A glutamine on one helix of Dictyostelium nuclear transport factor 2 is the hub of this binding site, with both CDR1 and CDR3 of the starting nanobody (VHH) hydrogen bonding to it. All structures and outcomes here are computer predictions, not measurements.

Target sequence: MQSVDPQVVGVGKQFVEHYYGIFDSNRAGLTQIYQQQTTLTWEGKFLSGADAIVKHIVELPFQQTNRKINSIDCQQTYQPGIMITVTGTLIIDGEAKNQLKFVQVFNLASNNGSFLLINDFFRLVLD

Starting nanobody: QVQLVESGGGLVQPGGSLRLSCAASGFTLSSHYMSWVRQAPGEGFEWVSSISTSGKVEDGDSAKGRFTTSRDDAKNTLYLQMSNLQPEDTGVYYCATLYLASRGIFKYSWGQGTQVTVSS

Here is the predicted structure of the unmutated complex.
């Protein structure tokens, strides 16, 4: 049966490590990742462009985050690029009562071995 | 000038062992998620294993129980210790990583590979 190319999975997992490494250590550094053409939907709020996206993220009402990644799923897209779906648990300010399940979807555009972030969706999973 | 150089391959009999090395330059290896992949003659790439920035190892089905991935941060080098090698393990082995080349631009890099041949 057909399976996802291991190189696609490798790129996707490594992007996630970069992204959350910056987010959880100093989220203002996400200016290194978000571009003018990038869009983010954060809990239903649509944001366009690196400045608006990073401002929103920096202004979130917490100091630090840690997270446990539960799953990372990757597929090639026809644009071309890689779609990445991440599920996990987010811990806000080190407080056990602030453990929140989340899903995040990244869409990377690719061009001859280079990748850049085009679309981003973040949602808390409420139950 | 990000560079990855694999070495340590060779000819080994079935049941034998090899230790592969991946020397990294131009970036700090321990700050990157690293992978071992392989390609058998006439086949596509197969994921062998990966190690996260925190040191957590994930193994592919072919590696479980036989291969051990580790790194030496002081030498900026990734290792794959292979044991109980079988003819099906024959192929070219690569280490690979994604790195931030410039603002907003990630590139995927791998080395030239090292040949592993398991044959009587």
């Amino acid at each position: 049966m057909q399976s996802v190319d291991p190189q696609v999975v490798g790129v996707g997992k490594q992007f996630v490590e970069h992204y959350y490494g910056i987010f959880d250590s100093n989220r203002a550094g996400l200016t290194q990742i978000y571009q003018q053409q990038t869009t983010l939907t954060w809990e239903g709020k649509f944001l366009s462009g690196a400045d608006a996206i990073v401002k929103h993220i920096v202004e979130l009402p917490f100091q630090q985050t840690n997270r446990k990644i539960n799953s990372i799923d990757c597929q090639q897209t026809y644009q071309p690029g890689i779609m990445i779906t991440v599920t996990g648990t987010l811990i806000i300010d080190g407080e056990a009562k602030n453990q929140l399940k989340f899903v995040q979807v990244f869409n990377l555009a690719s061009n001859n071995g280079s990748f850049l972030l085009i679309n981003d969706f973040f949602r808390l999973v409420l139950d | 000038q990000v560079q990855l150089v694999e070495s340590g391959g060779g000819l080994v009999q079935p049941g034998g062992s090899l230790r592969l090395s991946c020397a990294a330059s131009g970036f700090t290896l321990s700050s990157h998620y690293m992978s071992w992949v392989r390609q058998a003659p006439g086949e596509g790439f197969e994921w062998v294993s990966s190690i996260s920035t925190s040191g957590k190892v994930e193994d592919g089905d072919s590696a479980k129980g036989r291969f051990t991935t580790s790194r030496d941060d002081a030498k900026n080098t990734l290792y794959l210790q292979m044991s109980n090698l079988q003819p099906e393990d024959t192929g070219v082995y690569y280490c690979a990583t994604l790195y931030l080349a410039s603002r907003g631009i990630f590139k995927y890099s791998w080395g030239q590979g090292t040949q592993v041949t398991v044959s009587s």

Numbering runs sequentially along each chain, without an antibody scheme. The glutamine is the target's Gln14, with Val11, Phe15, Glu17 and His18 on the same helix. The binder's CDR2 approaches Glu17, while CDR3 extends to the target's Gln32 and a strand carrying Phe115. Each trial is compared with the parent, meaning the best design so far.

## Trial 1: L98M

Introducing L98M in CDR3 is predicted to lower binding to the target. The binder's Leu98 nestles against the target's Val11, Gln14, Phe15 and Phe115, and its backbone hydrogen bonds to Gln14 and His18. The methionine variant cannot be placed reliably, so its contacts are unknown. A branched leucine may fill this largely hydrophobic patch better than a longer, more flexible chain.

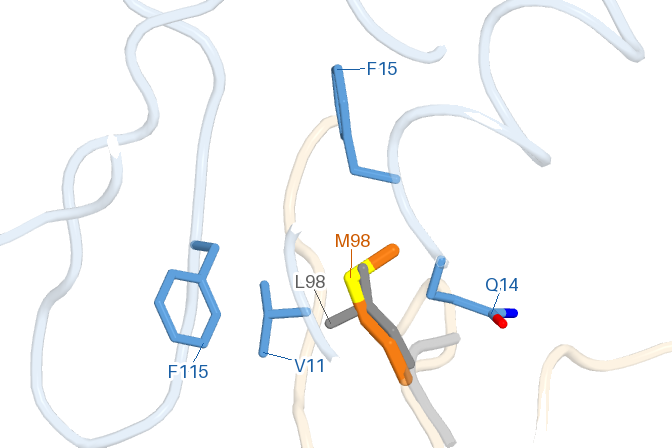
L98M beside the target's Val11, Gln14, Phe15 and Phe115, with the old side chain gray, the new one orange and target residues blue. Here and below, any dashes link polar atoms that lie close in one sampled model; some don't hold up in repeat predictions, and the text doesn't count them.

## Trial 2: S35Y

Given S35Y in CDR1, predicted binding drops. The binder's Ser35 hydrogen bonds to the target's Gln14, whereas tyrosine rests against Gly10 and Gln14 without that bond. The extra bulk apparently does not repay the loss of a well-placed hydroxyl.

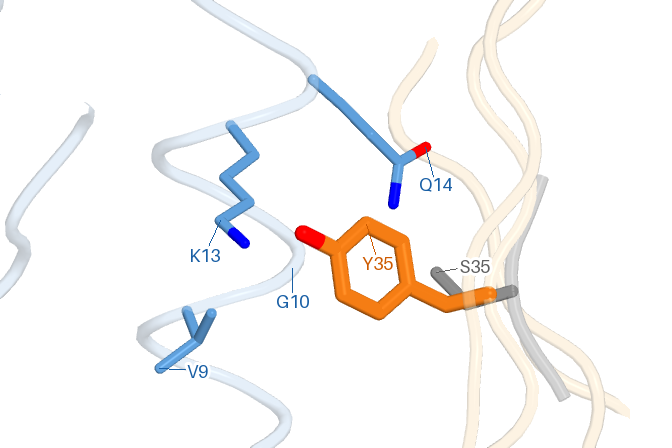
S35Y with the target's Val9, Gly10, Lys13 and Gln14.

## Trial 3: T53H

Here T53H in CDR2 keeps modelled binding about steady. Threonine and histidine both hydrogen bond to the target's Glu17, which suggests that having a donor matters more than its shape. With no clear gain, the starting design remains the parent.

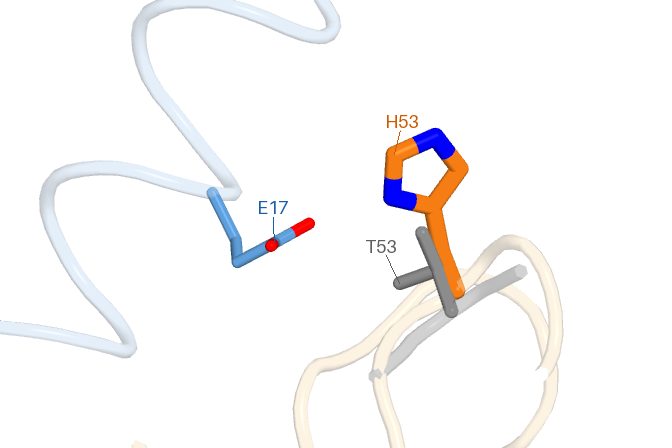
T53H next to the target's Glu17.

## Trial 4: S52R and I105Y

Once S52R and I105Y are in the sequence, predicted affinity is higher. In CDR2, Ser52 only grazes the target's Glu17, while arginine lies along it and forms a salt bridge. In CDR3, tyrosine keeps isoleucine's contact with the target's Leu116 and also reaches Gln35. Elsewhere, the binder's Tyr33 loses its backbone hydrogen bond to Gln14, and its Lys107 leaves the target's Ser114.

The new charge pair is an appealing explanation, but this trial cannot divide the credit. Both substitutions carry forward into the new parent.

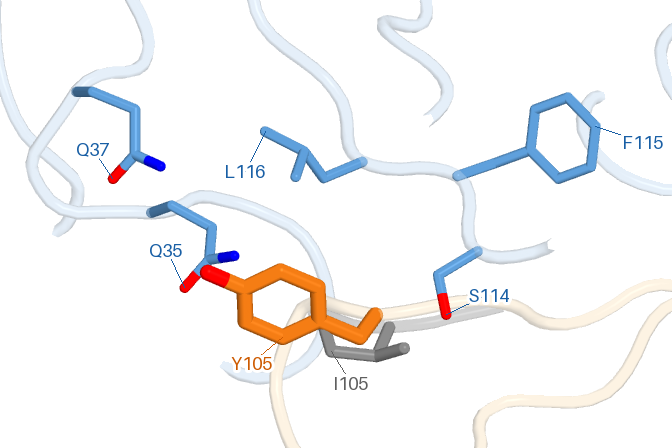
I105Y among the target's Gln35, Gln37, Ser114, Phe115 and Leu116.

## Trial 5: Y105P

Introducing Y105P is expected to lower binding sharply. The parent's Tyr105 leans on the target's Gln35 and Leu116, but the proline variant yields no trustworthy arrangement. The binder's neighbouring Gly104 and Phe106 pair backbone to backbone with the target's Gln32 and Phe115. Proline has a restricted backbone and no amide hydrogen, so it could distort this stretch.

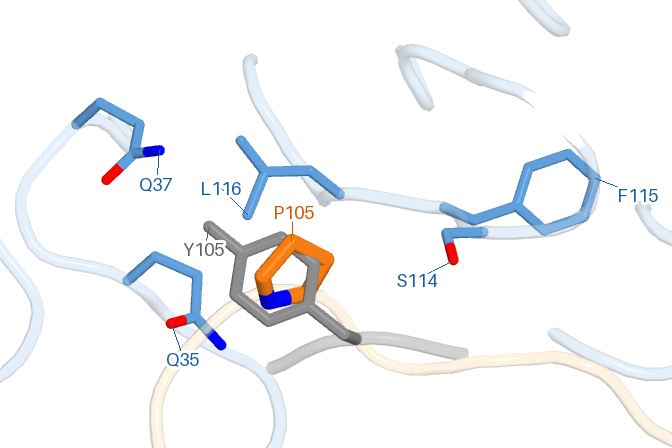
Y105P with the target's Gln35, Gln37, Ser114, Phe115 and Leu116.

## Trial 6: R103P and Y108K

With R103P and Y108K together in CDR3, computed binding drops. The binder's Arg103 hydrogen bonds to the backbone of the target's Thr31 and lies against Gln32; proline only brushes Gln32 and Gln35. Tyr108 covers the target's Gln7 and Val11, whereas lysine hydrogen bonds to Gln7 and contacts Val11 and Phe115.

The binder's Tyr33 and Ala96 also gain backbone hydrogen bonds to Gln14. Losing the arginine's anchor may outweigh these additions, though either substitution could be responsible.

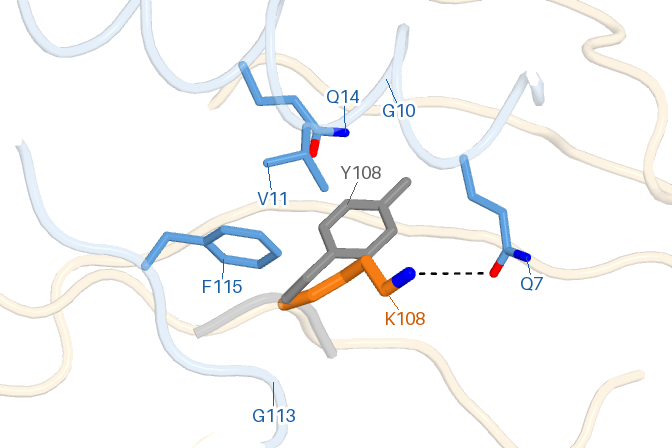
Y108K near the target's Gln7, Gly10, Val11, Gln14, Gly113 and Phe115.

## Trial 7: H32E and G104S

Here H32E and G104S lower predicted binding steeply. In the parent, His32 of CDR1 sits against the target's His18, and the backbone of Gly104 hydrogen bonds to the target's Gln32 and Gln35. The variant has no dependable modelled position. Serine might crowd the close backbone approach that glycine allows, or glutamate might suit the His18 contact poorly. The two effects cannot be separated.

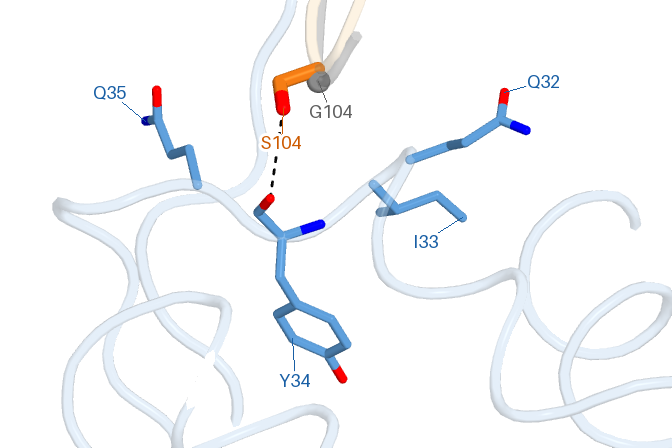
G104S alongside the target's Gln32, Ile33, Tyr34 and Gln35.

## Trial 8: S35D and L98A

Once S35D and L98A are in place, expected affinity is lower. Aspartate preserves serine's hydrogen bond to the target's Gln14. Alanine still contacts Gln14 and bonds to it through the backbone, but gives up leucine's contacts with Val11, Phe15 and His18. The binder's Thr53 also loses its backbone bond to Glu17, and Phe106 comes away from the target's Ile33.

An underfilled hydrophobic patch seems the likelier cause, although a cost from the new negative charge cannot be excluded.

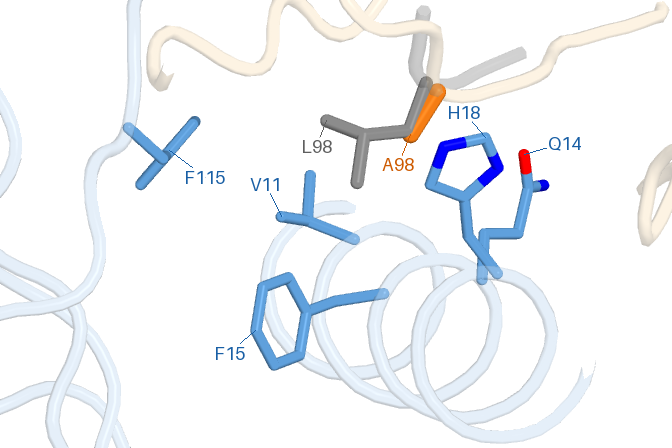
L98A facing the target's Val11, Gln14, Phe15, His18 and Phe115.

## Trial 9: R103I

Introducing R103I is predicted to weaken binding greatly. Isoleucine maintains contact with the target's Gln32 but cannot donate arginine's hydrogen bond to the Thr31 backbone. A new backbone bond from the binder's Ala96 to Gln14 does not rescue it. Both replacements tried here lose the Thr31 bond, pointing to a need for a long polar side chain, though the contacts leave unclear why this drop exceeds that in trial 6.

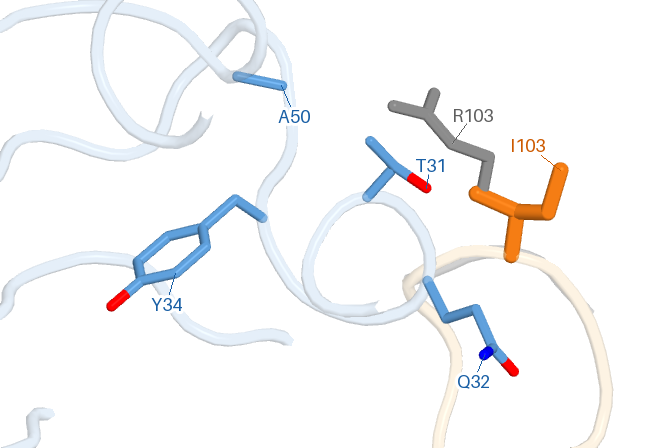
R103I with the target's Thr31, Gln32, Tyr34 and Ala50.

## Trial 10: Y99I

Modelled binding, given Y99I in CDR3, falls. Both side chains make only glancing contact with the target's His18, and the binder's Tyr33 and Ala96 even gain backbone bonds to Gln14. The contacts do not explain this result. Tyrosine might help support the loop's shape.

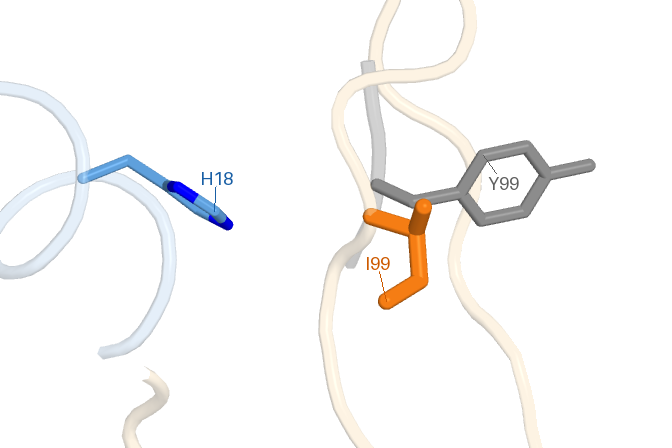
Y99I near the target's His18.

## Trial 11: R52Y

Here R52Y lowers computed binding. Tyrosine still lies against the target's Glu17, but the salt bridge is gone. The binder's Ser35 also loses its bond to Gln14, while Tyr33 gains a backbone bond there and the framework's Trp47 meets the target's Pro6. Since position 52 changes alone, this supports a preference for positive charge opposite Glu17, although the shifts elsewhere may contribute.

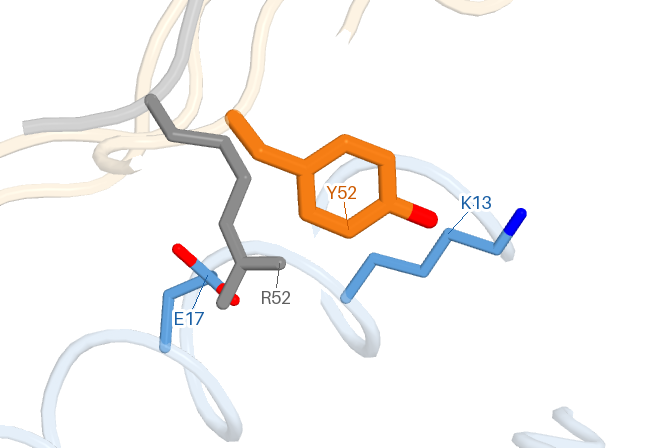
R52Y beside the target's Lys13 and Glu17.

## Trial 12: Y33N

Once Y33N is in CDR1, predicted affinity is much lower. The binder's Tyr33 spreads over the target's Gln14 and Glu17, which the shorter asparagine scarcely reaches. Glu17 loses its salt bridge with Arg52 and its hydrogen bonds with Thr53, and ends up near the binder's like-charged Glu58.

New contacts from the binder's Trp47 to Lys13 and Ala96 to Gln14 fail to compensate. The ring probably both covers the helix and helps hold CDR2 in position.

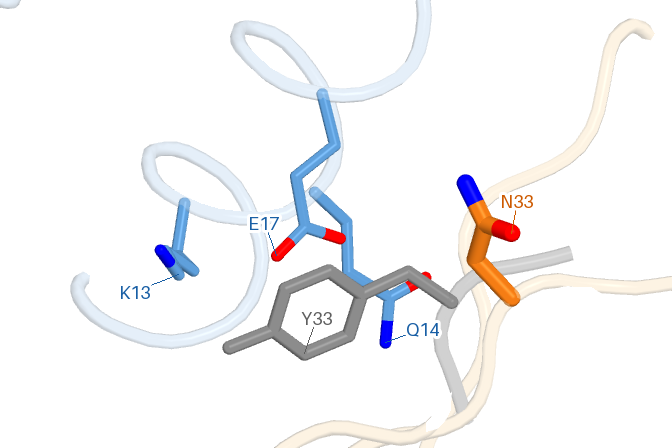
Y33N opposite the target's Lys13, Gln14 and Glu17.

## Trial 13: Y33R

Introducing Y33R is expected to reduce binding severely. Tyrosine's contacts with the target's Gln14 and Glu17 give way to a complex too uncertain to interpret. Arginine could in principle pair with Glu17, but it would also sit near the target's Lys13 and the binder's Arg52. Together with the asparagine result, this suggests that the position needs a broad aromatic surface.

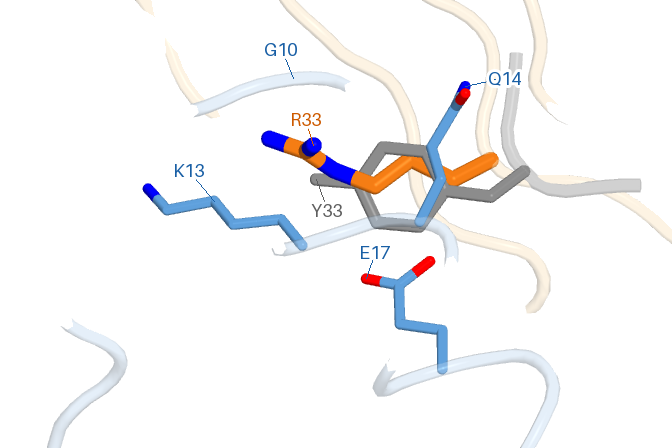
Y33R with the target's Gly10, Lys13, Gln14 and Glu17.

## Trial 14: S35Q

With S35Q, predicted binding declines. The longer side chain hydrogen bonds to the backbone of the target's Pro6 instead of to Gln14. The binder's Tyr33 gains a backbone bond to Gln14 and Trp47 contacts Pro6, but these do not make up the difference. As with tyrosine in trial 2, a larger residue gives up serine's bond to Gln14, so short reach appears to be useful here.

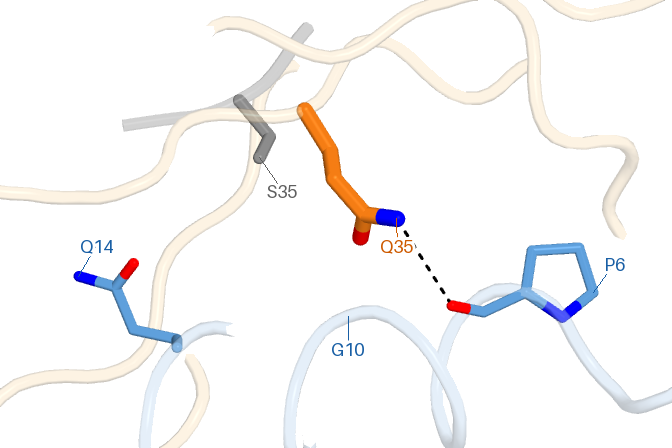
S35Q near the target's Pro6, Gly10 and Gln14.

## Trial 15: Y105V

Here Y105V raises predicted binding. Valine gives up tyrosine's contacts with the target's Gln35 and Leu116 and only skims Ser114 and Phe115, so the contacts do not account for the gain. Beta-branched valine favors an extended backbone and may help the flanking residues pair with the target, which would also fit proline's poor showing. This substitution is kept.

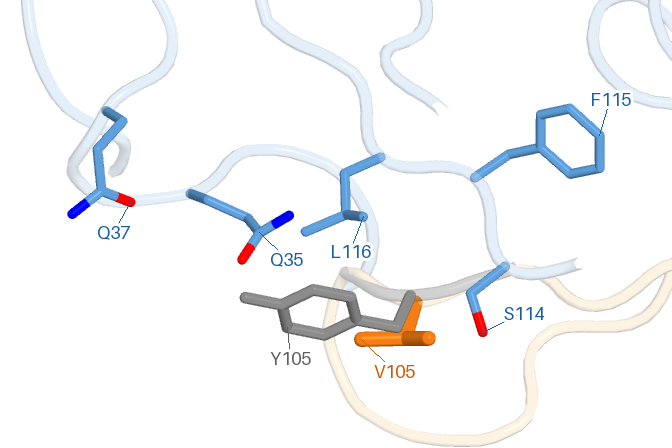
Y105V among the target's Gln35, Gln37, Ser114, Phe115 and Leu116.

## What this target wants

The best design overall differs from the start by S52R and I105V. It is predicted to bind far better than the starting nanobody, though its modelled interface carries only moderate confidence.

Final nanobody: QVQLVESGGGLVQPGGSLRLSCAASGFTLSSHYMSWVRQAPGEGFEWVSSIRTSGKVEDGDSAKGRFTTSRDDAKNTLYLQMSNLQPEDTGVYYCATLYLASRGVFKYSWGQGTQVTVSS

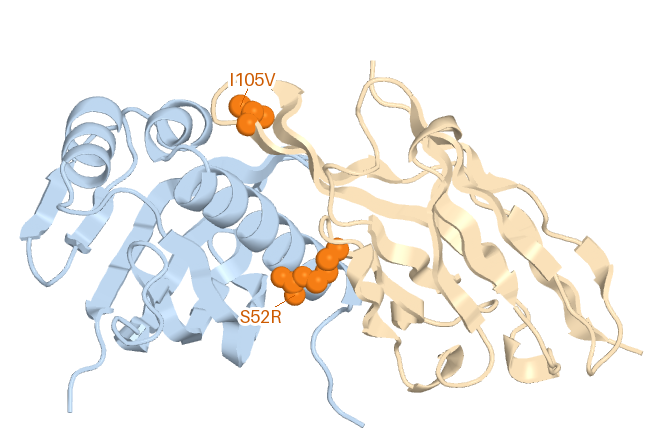
The whole final complex, with the target pale blue, the binder pale orange and side chains that differ from the start as orange spheres.

Along the target's helix, the predictions favor an aromatic binder Tyr33 over Lys13, Gln14 and Glu17, a small Ser35 bonding to Gln14, and Leu98 against Val11 and Phe15. The target's Glu17 is best served by a positive Arg52 and a hydrogen bond donor at binder position 53, where threonine and histidine fare alike.

In CDR3, they favor Arg103 reaching the target's Thr31 backbone, a compact valine at 105, and Tyr99 over isoleucine. The binder's Gly104 and Phe106 supply backbone pairing, with the phenylalanine ring contacting the target's Phe15, His18, Ile33 and Phe115. Phe106 is never varied, and His32, Gly104 and Tyr108 change only in pairs, so their individual preferences remain open.

The predictions argue against removing the ring at binder position 33, enlarging 35, replacing the leucine at 98 or either arginine, and putting proline at 105. Extra contacts elsewhere repeatedly fail to offset the loss of a well-matched one.